# Editing a minibinder against a fungal SAP domain protein

A lone glutamate stands out at this binding site: it is the only acidic residue there, and the only one on a loop. The rest of the site is helical, a mix of arginines, polar side chains and hydrophobic patches. The target is a SAP domain-containing protein from Dothideomycetes, possibly just one domain of it, and the binder is a helical miniprotein of 63 residues.

Target: MAPTPSTTPSKTTNTTPKVPASSAASPGKEEIKDRLNRQENRTKAVNTNNIARVTNSQLTSADEKLQPLYSLKTNRPLDNFPPTAKNISRLSDIQLDAMLSGLEADRTGSKEQKVERLRMHLGLKPNPP

Starting binder: MFLLEAVREAKRKGLSREKIRELGREMFFKQMKIPPSERELQKEKYKDNIDEQIEAILKVIRR

Near the binder's N-terminus, Phe2 rests against the target's Arg53, Met120 and His121, with Leu3 and Leu4 making contacts close by. The binder's second helix covers the target's Thr43 and Val46, and its third runs past Asn47, Asn50, Ile51 and Val54. Binder Lys33 forms a salt bridge with that lone target glutamate, Glu104.

Each variant is compared with the parent, the best design up to that point. All structures and effects here come from computation, and none has been confirmed by experiment.

## 1. Phe2Met

What happens when the binder's Phe2 trades its ring for a flexible methionine chain?

Result: Predicted affinity is about the same, and the parent stays. Met2 lies against the target's Arg53, Met120 and His121, just as phenylalanine does. An aromatic ring therefore seems optional, provided the replacement can cover the same patch.

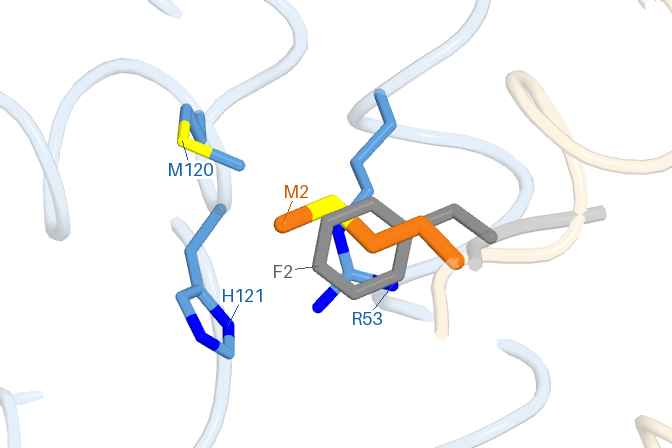
Phe2Met beside target Arg53, Met120 and His121, with the old side chain in gray, the new one in orange and target residues in blue. Throughout, dashed lines are the polar contacts of just the one model drawn; the discussion ignores those that don't recur across predictions.

## 2. Arg8Glu

How does the design respond to a charge reversal in the binder's first helix?

Result: The predicted effect is neutral, so the edit is dropped. Arg8 only grazes the target's Ser57, and Glu8 has no lasting contact. Binder Gln53 also loses its hydrogen bond to target Asn50, with no apparent net cost.

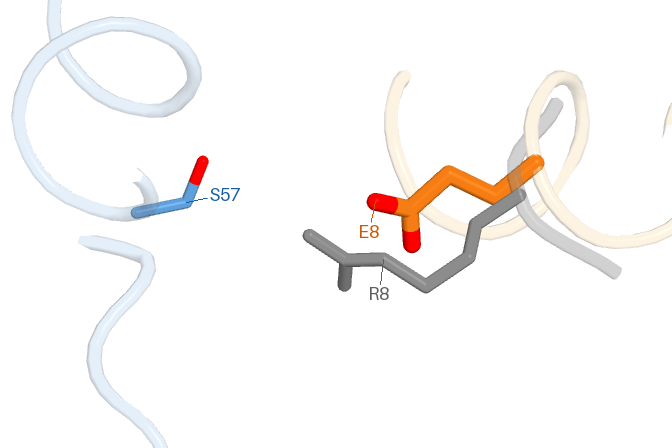
Arg8Glu, shown with target Ser57.

## 3. Pro36Glu

What does glutamate do in place of the proline early in the binder's third helix?

Result: Predicted affinity holds steady, and Pro36 stays. Swapping a rigid ring for a charged chain is a big chemical change, but neither residue engages the target.

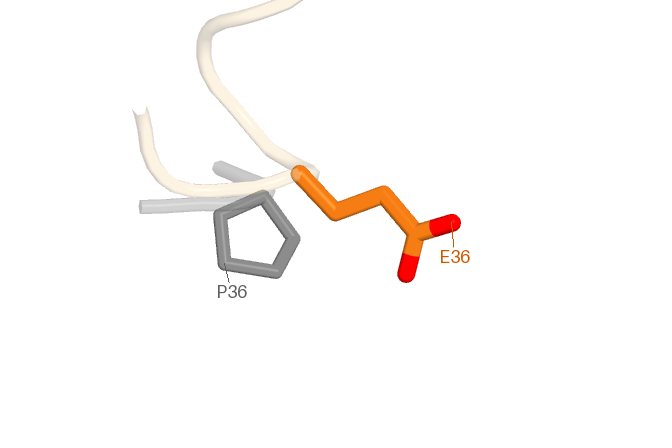
Pro36Glu, with no target residue near enough to draw.

## 4. Lys11Arg

Does it matter which basic residue sits at position 11 of the binder's first helix?

Result: On this parent the predicted effect is negligible, and the edit is left behind. The charge is preserved, and neither side chain makes steady contact with the target.

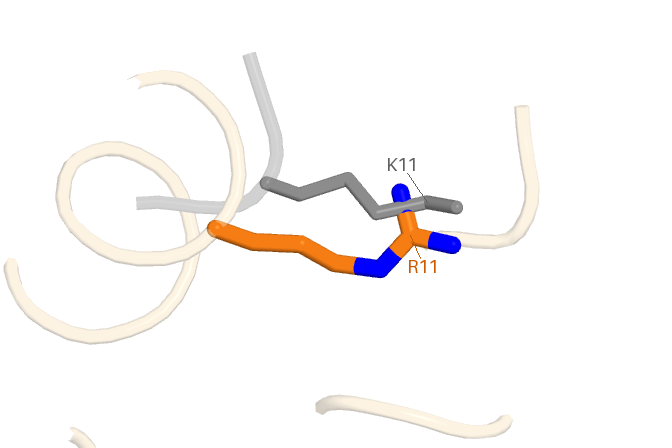
Lys11Arg, with no target residue in drawing range.

## 5. Arg62Glu

What follows from reversing a charge in the binder's C-terminal tail?

Result: Predicted affinity is essentially unchanged, so the starting design remains the parent. Position 62 stays clear of the target with either charge.

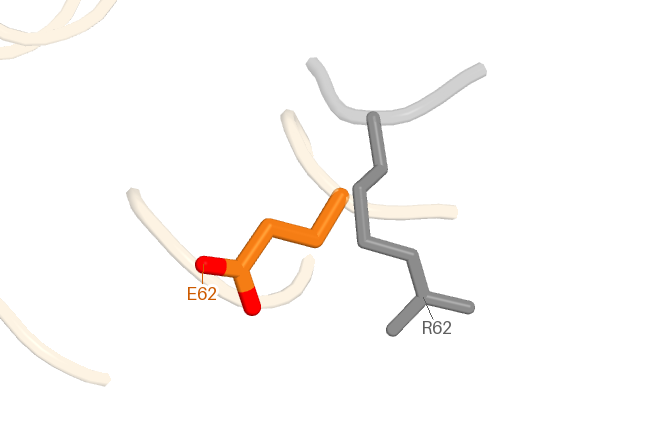
Arg62Glu, with no target residue close enough to show.

## 6. Leu3Gln, Asp51Glu and Ile61Val

How does the binder fare with a polar residue in its first helix and two conservative edits in its third?

Result: Predicted affinity increases greatly, and this variant becomes the parent with all three edits. Leu3 merely leans on the target's Asn50, whereas Gln3 hydrogen-bonds to it, a natural pairing of two amides. Binder positions 51 and 61 have no steady target contact before or after. Elsewhere, binder Glu52 now packs against target Ile51, and binder Gln53 against Asn50. The new hydrogen bond is a plausible contributor, but the edits arrive together and none can claim the gain alone.

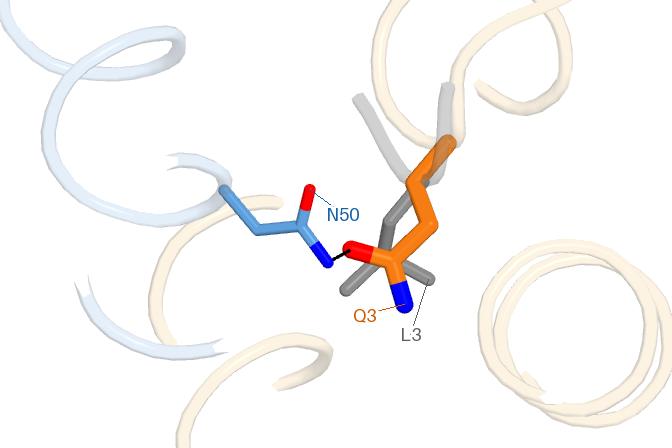
Leu3Gln next to target Asn50.

## 7. Leu4Thr, Tyr46Asn and Ala56Val

What comes of shrinking two binder side chains while enlarging a third?

Result: The predicted effect is strongly negative, and the set is discarded. Thr4 keeps leucine's contact with target Arg53 and adds Val54 and Ser57, while Val56 settles against target Ile51 and Val54, where alanine only brushes the latter. However, binder Tyr46 hydrogen-bonds to target Gln39 and packs against Thr43, and the shorter Asn46 hardly reaches Thr43.

Binder Phe28 and Met32 also lose touch with target Val46 and Arg42, respectively, and the Lys33 salt bridge breaks. Losses at this end of the site may outweigh the gains, though no single edit can be blamed.

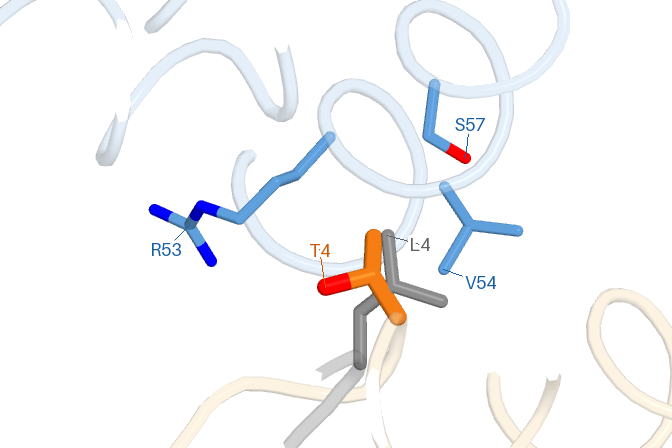
Leu4Thr with target Arg53, Val54 and Ser57.

## 8. Glu5Asp

What does shortening an acidic side chain in the binder's first helix do?

Result: Predicted affinity increases, and Asp5 is carried into the new parent. Neither residue has a steady target contact, so contacts do not explain the gain. Aspartate often suits the start of a helix, and it might help settle the N-terminal segment.

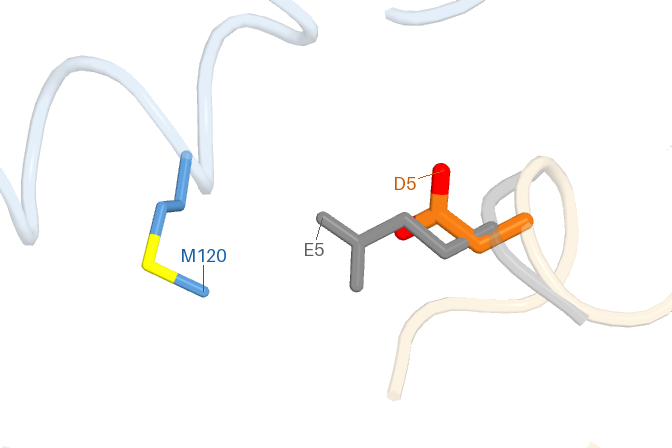
Glu5Asp, shown with target Met120.

## 9. Gln3Thr

How does a shorter, branched polar residue fare at binder position 3?

Result: The predicted effect is negative and large, so Gln3 stays. In this parent's model Gln3 only just reaches target Asn50, and Thr3 has no steady contact at all. The N-terminus also rearranges: binder Phe2 leaves target Met120 and His121, Leu4 trades target Arg53 for Ser57, and Met1 moves onto Arg53. Farther off, binder Asn49 picks up target Thr43. The displacement of Phe2 may matter more than the faint contact lost at position 3.

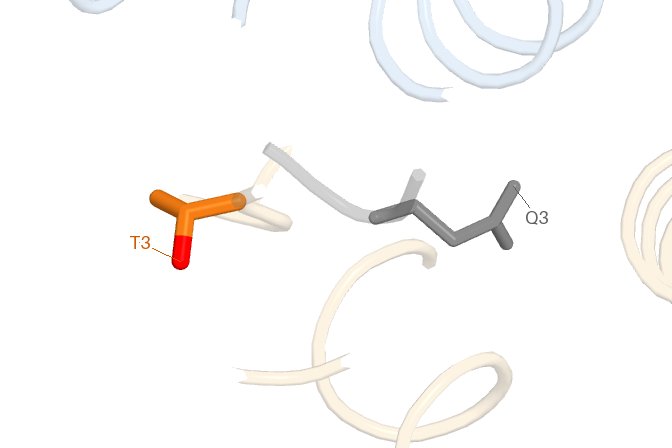
Gln3Thr, with the old binder laid onto the new pose and no target residue near enough to draw.

## 10. Lys11Arg

What does the edit from variant 4 do on the current parent?

Result: Predicted affinity decreases sharply, and Lys11 is retained. Position 11 still has no steady target contact, and the only loss is binder Ala56's packing against target Val54, which hardly explains so large a drop. An edit that is neutral on one parent need not be neutral on another.

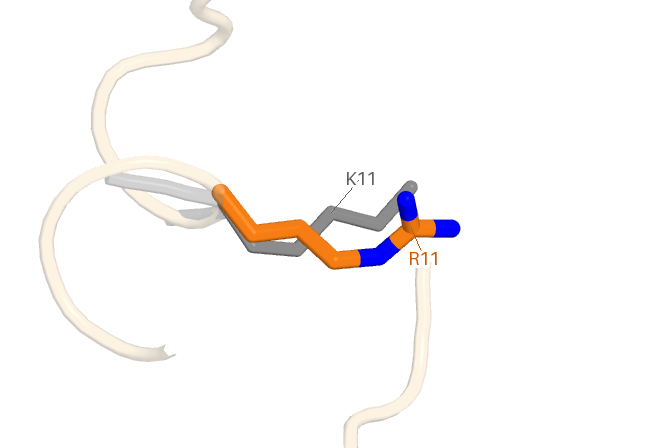
Lys11Arg on the current parent, with no target residue in drawing range.

## 11. Leu4Phe

What happens with an aromatic ring at binder position 4?

Result: The predicted effect is neutral, and the parent keeps Leu4. Leucine lies against target Arg53 and Val54, while phenylalanine shifts to Val54 and Ser57. The exchange looks even, perhaps because both give Val54 a hydrophobic partner.

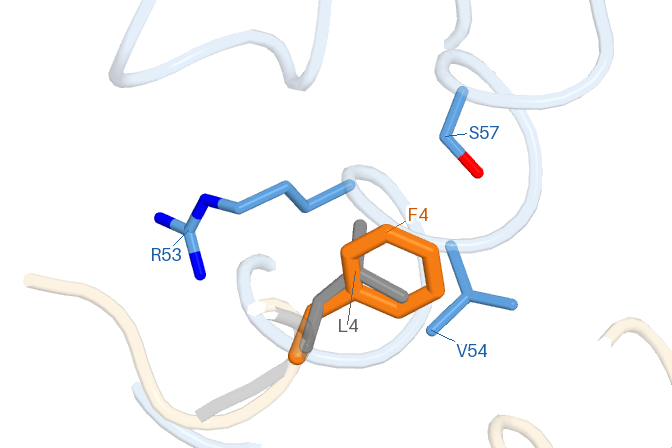
Leu4Phe among target Arg53, Val54 and Ser57.

## 12. Lys33Arg

How does arginine compare with lysine in the loop after the binder's second helix?

Result: Predicted affinity decreases, so Lys33 stays. Both residues form the salt bridge to target Glu104, and both pack against target Arg42 despite sharing its positive charge. What changes is that binder Met32 loses its own contact with Arg42. The bulkier guanidinium group may be harder to accommodate beside another arginine.

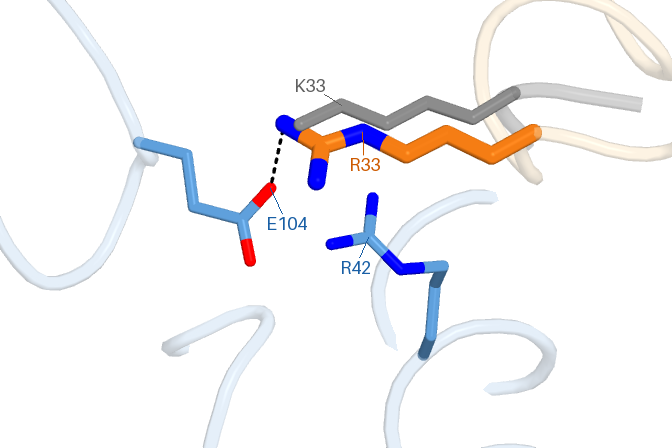
Lys33Arg with target Arg42 and Glu104.

## 13. Phe2Ser, Asp5Glu and Ala6Leu

What if the binder takes a serine at position 2, a return to glutamate at 5 and a leucine at 6?

Result: The predicted effect is strongly negative, and none of the edits is kept. Ser2 gives up Phe2's contacts with target Arg53, Met120 and His121, while positions 5 and 6 remain off the interface. Binder Lys33 loses both target Arg42 and Glu104. New contacts from binder Gln3, Leu4 and Glu52, to target Asn50, Gly123 and Asn47 respectively, do not compensate. The vacated patch is a likely cause, but the variant also undoes the favorable edit from variant 8.

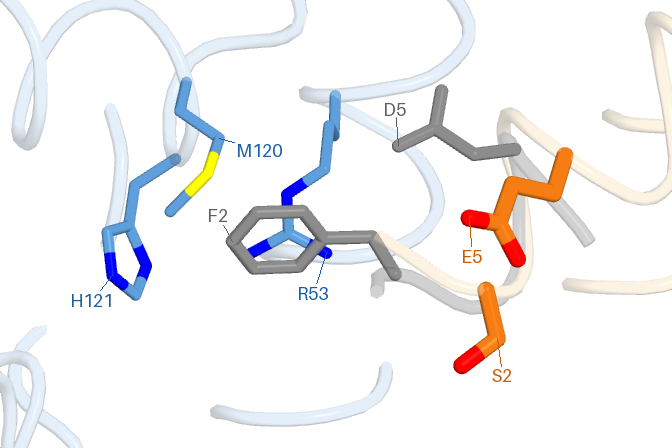
Phe2Ser and Asp5Glu, shown with target Arg53, Met120 and His121.

## 14. Phe2Leu

How does a branched hydrophobic residue do at binder position 2?

Result: Predicted affinity decreases steeply, and Phe2 stays. Leu2 still meets target Arg53 and Met120 but misses His121, and binder Leu4 slips off target Val54. Methionine, tolerated on the starting design, does reach His121, which suggests that reach and shape matter here as well as hydrophobicity.

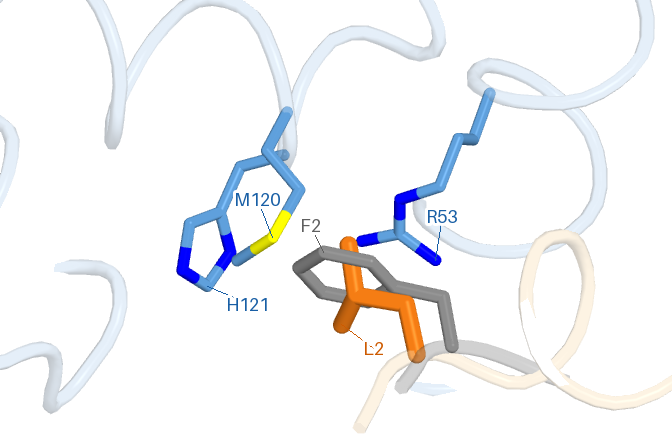
Phe2Leu beside target Arg53, Met120 and His121.

## 15. Phe2Trp

And what about a larger aromatic residue at the same position?

Result: The predicted effect is again strongly negative, and the edit is rejected. The variant has no reliable modelled placement on the target, so its contacts cannot be read. Tryptophan may be too bulky for the spot phenylalanine occupies against target Arg53, Met120 and His121.

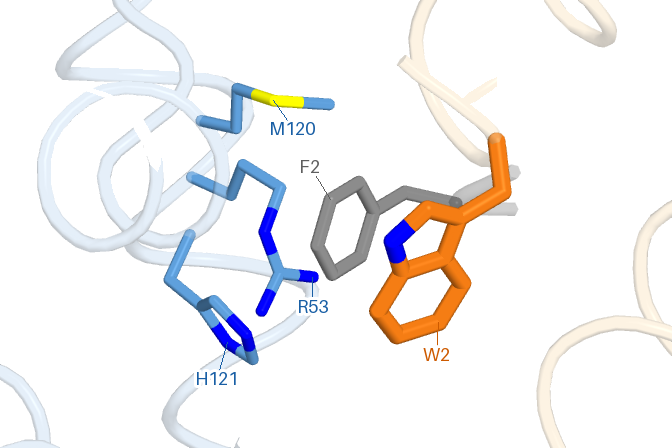
Phe2Trp laid onto the parent's pose, with target Arg53, Met120 and His121.

## 16. Met32Phe

What happens when a ring replaces the methionine at the end of the binder's second helix?

Result: Predicted affinity decreases by a wide margin, so Met32 remains. Methionine fits against target Arg42, Thr43 and Val46, whereas the phenylalanine variant cannot be positioned with confidence. A flexible chain can probably follow this surface in a way a rigid ring cannot.

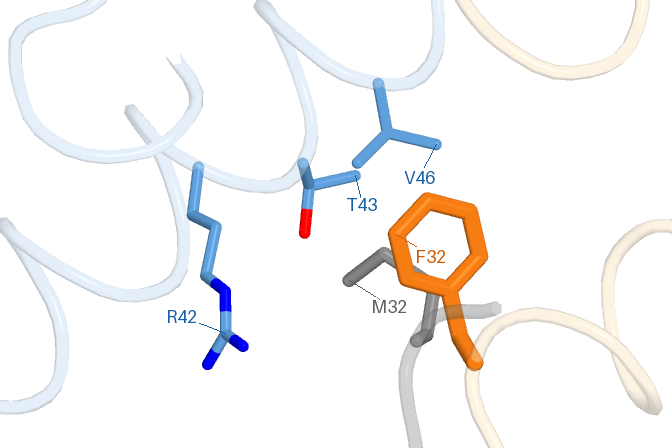
Met32Phe with target Arg42, Thr43 and Val46.

## 17. Arg39Trp

How does the design take a tryptophan in place of an arginine in the binder's third helix?

Result: The predicted effect is positive, and the Trp39 variant becomes the parent. Neither side chain steadily touches the target, so the contacts offer no explanation. Removing a positive charge could help against an arginine-bearing site, but that is conjecture.

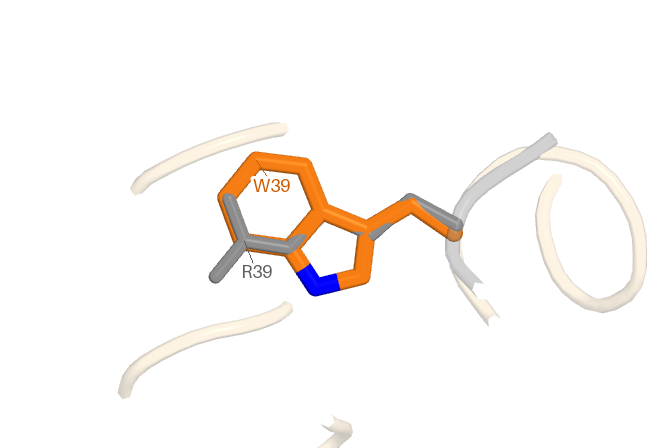
Arg39Trp, with no target residue close enough to show.

## 18. Phe2Ser, Gln3Leu and Asn49Asp

What results from combining serine at binder position 2, the original leucine at 3 and an acid at 49?

Result: Predicted affinity decreases greatly, and the parent stands. Ser2 again abandons target Arg53, Met120 and His121. Leu3 spreads over target Asn50, Ile51 and Val54 but cannot form Gln3's hydrogen bond to Asn50. Binder Asn49 packs against and hydrogen-bonds to target Asn47, which Asp49 scarcely touches. Binder Phe28 and Met32 also come away from target Val46 and Arg42. Each edit removes an interaction, so their shares of the loss cannot be separated.

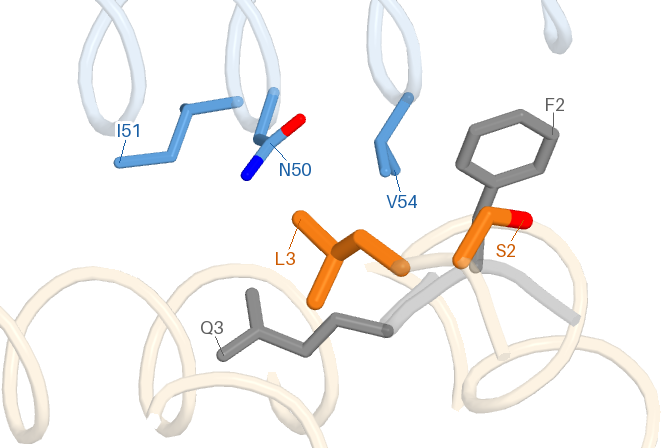
Phe2Ser and Gln3Leu, with the old binder laid onto the new pose and target Asn50, Ile51 and Val54 drawn.

## 19. Gln42Tyr

What does tyrosine do at position 42 of the binder's third helix?

Result: The predicted effect is negative, and Gln42 is kept. Neither residue makes steady contact with the target, but binder Gln53 loses its packing against target Ile51. That hints at an indirect shift of the helix without establishing a cause.

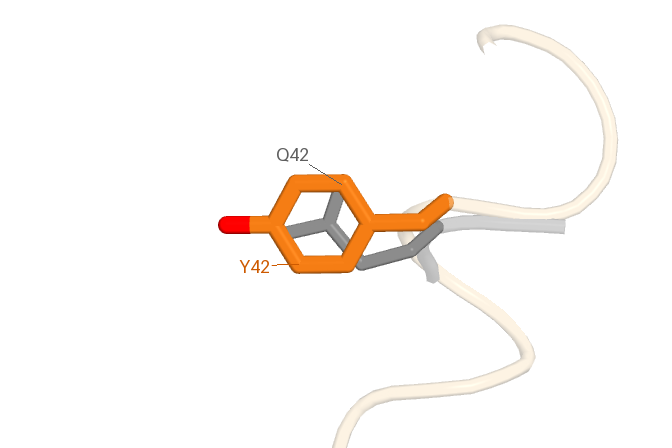
Gln42Tyr, with no target residue near enough to draw.

## The final design

The best design overall is variant 17, which carries Leu3Gln, Glu5Asp, Arg39Trp, Asp51Glu and Ile61Val. Its predicted affinity is far higher than the starting binder's, and its interface is modelled with confidence.

Final binder: MFQLDAVREAKRKGLSREKIRELGREMFFKQMKIPPSEWELQKEKYKDNIEEQIEAILKVVRR

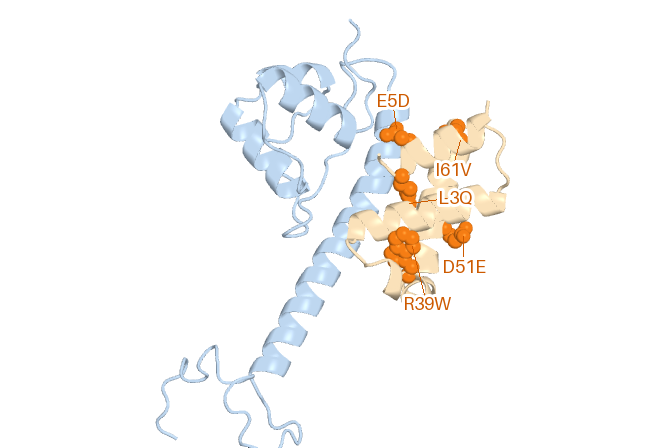
The final complex, with the target in pale blue, the binder in pale orange and side chains that differ from the start as orange spheres.

## What this target wants

The predictions favor a binder residue at position 2 that spans the target's Arg53, Met120 and His121. Phenylalanine does so, as does methionine on the starting design. Leucine and tryptophan are disfavored, as are both serine-containing variants.

In the middle of the site, the models favor amides facing amides: binder Gln3, Gln31 and Gln53 hydrogen-bond to target Asn50, and binder Asn49 and Gln53 to Asn47. Threonine at position 3 is best avoided. Next door, target Val54 takes hydrophobic cover from binder Leu4, Ala56, Ile57 and Val60, with phenylalanine tolerated at position 4.

At the other end, the predictions prefer flexible Met32 over phenylalanine against target Arg42, Thr43 and Val46, flanked by binder Phe28 and Tyr46. They also prefer Lys33 over arginine as the partner for target Glu104. Away from the interface they favor binder Asp5, Lys11, Trp39 and Gln42, for reasons the contacts leave open, so even edits that never touch the target deserve checking on each new parent.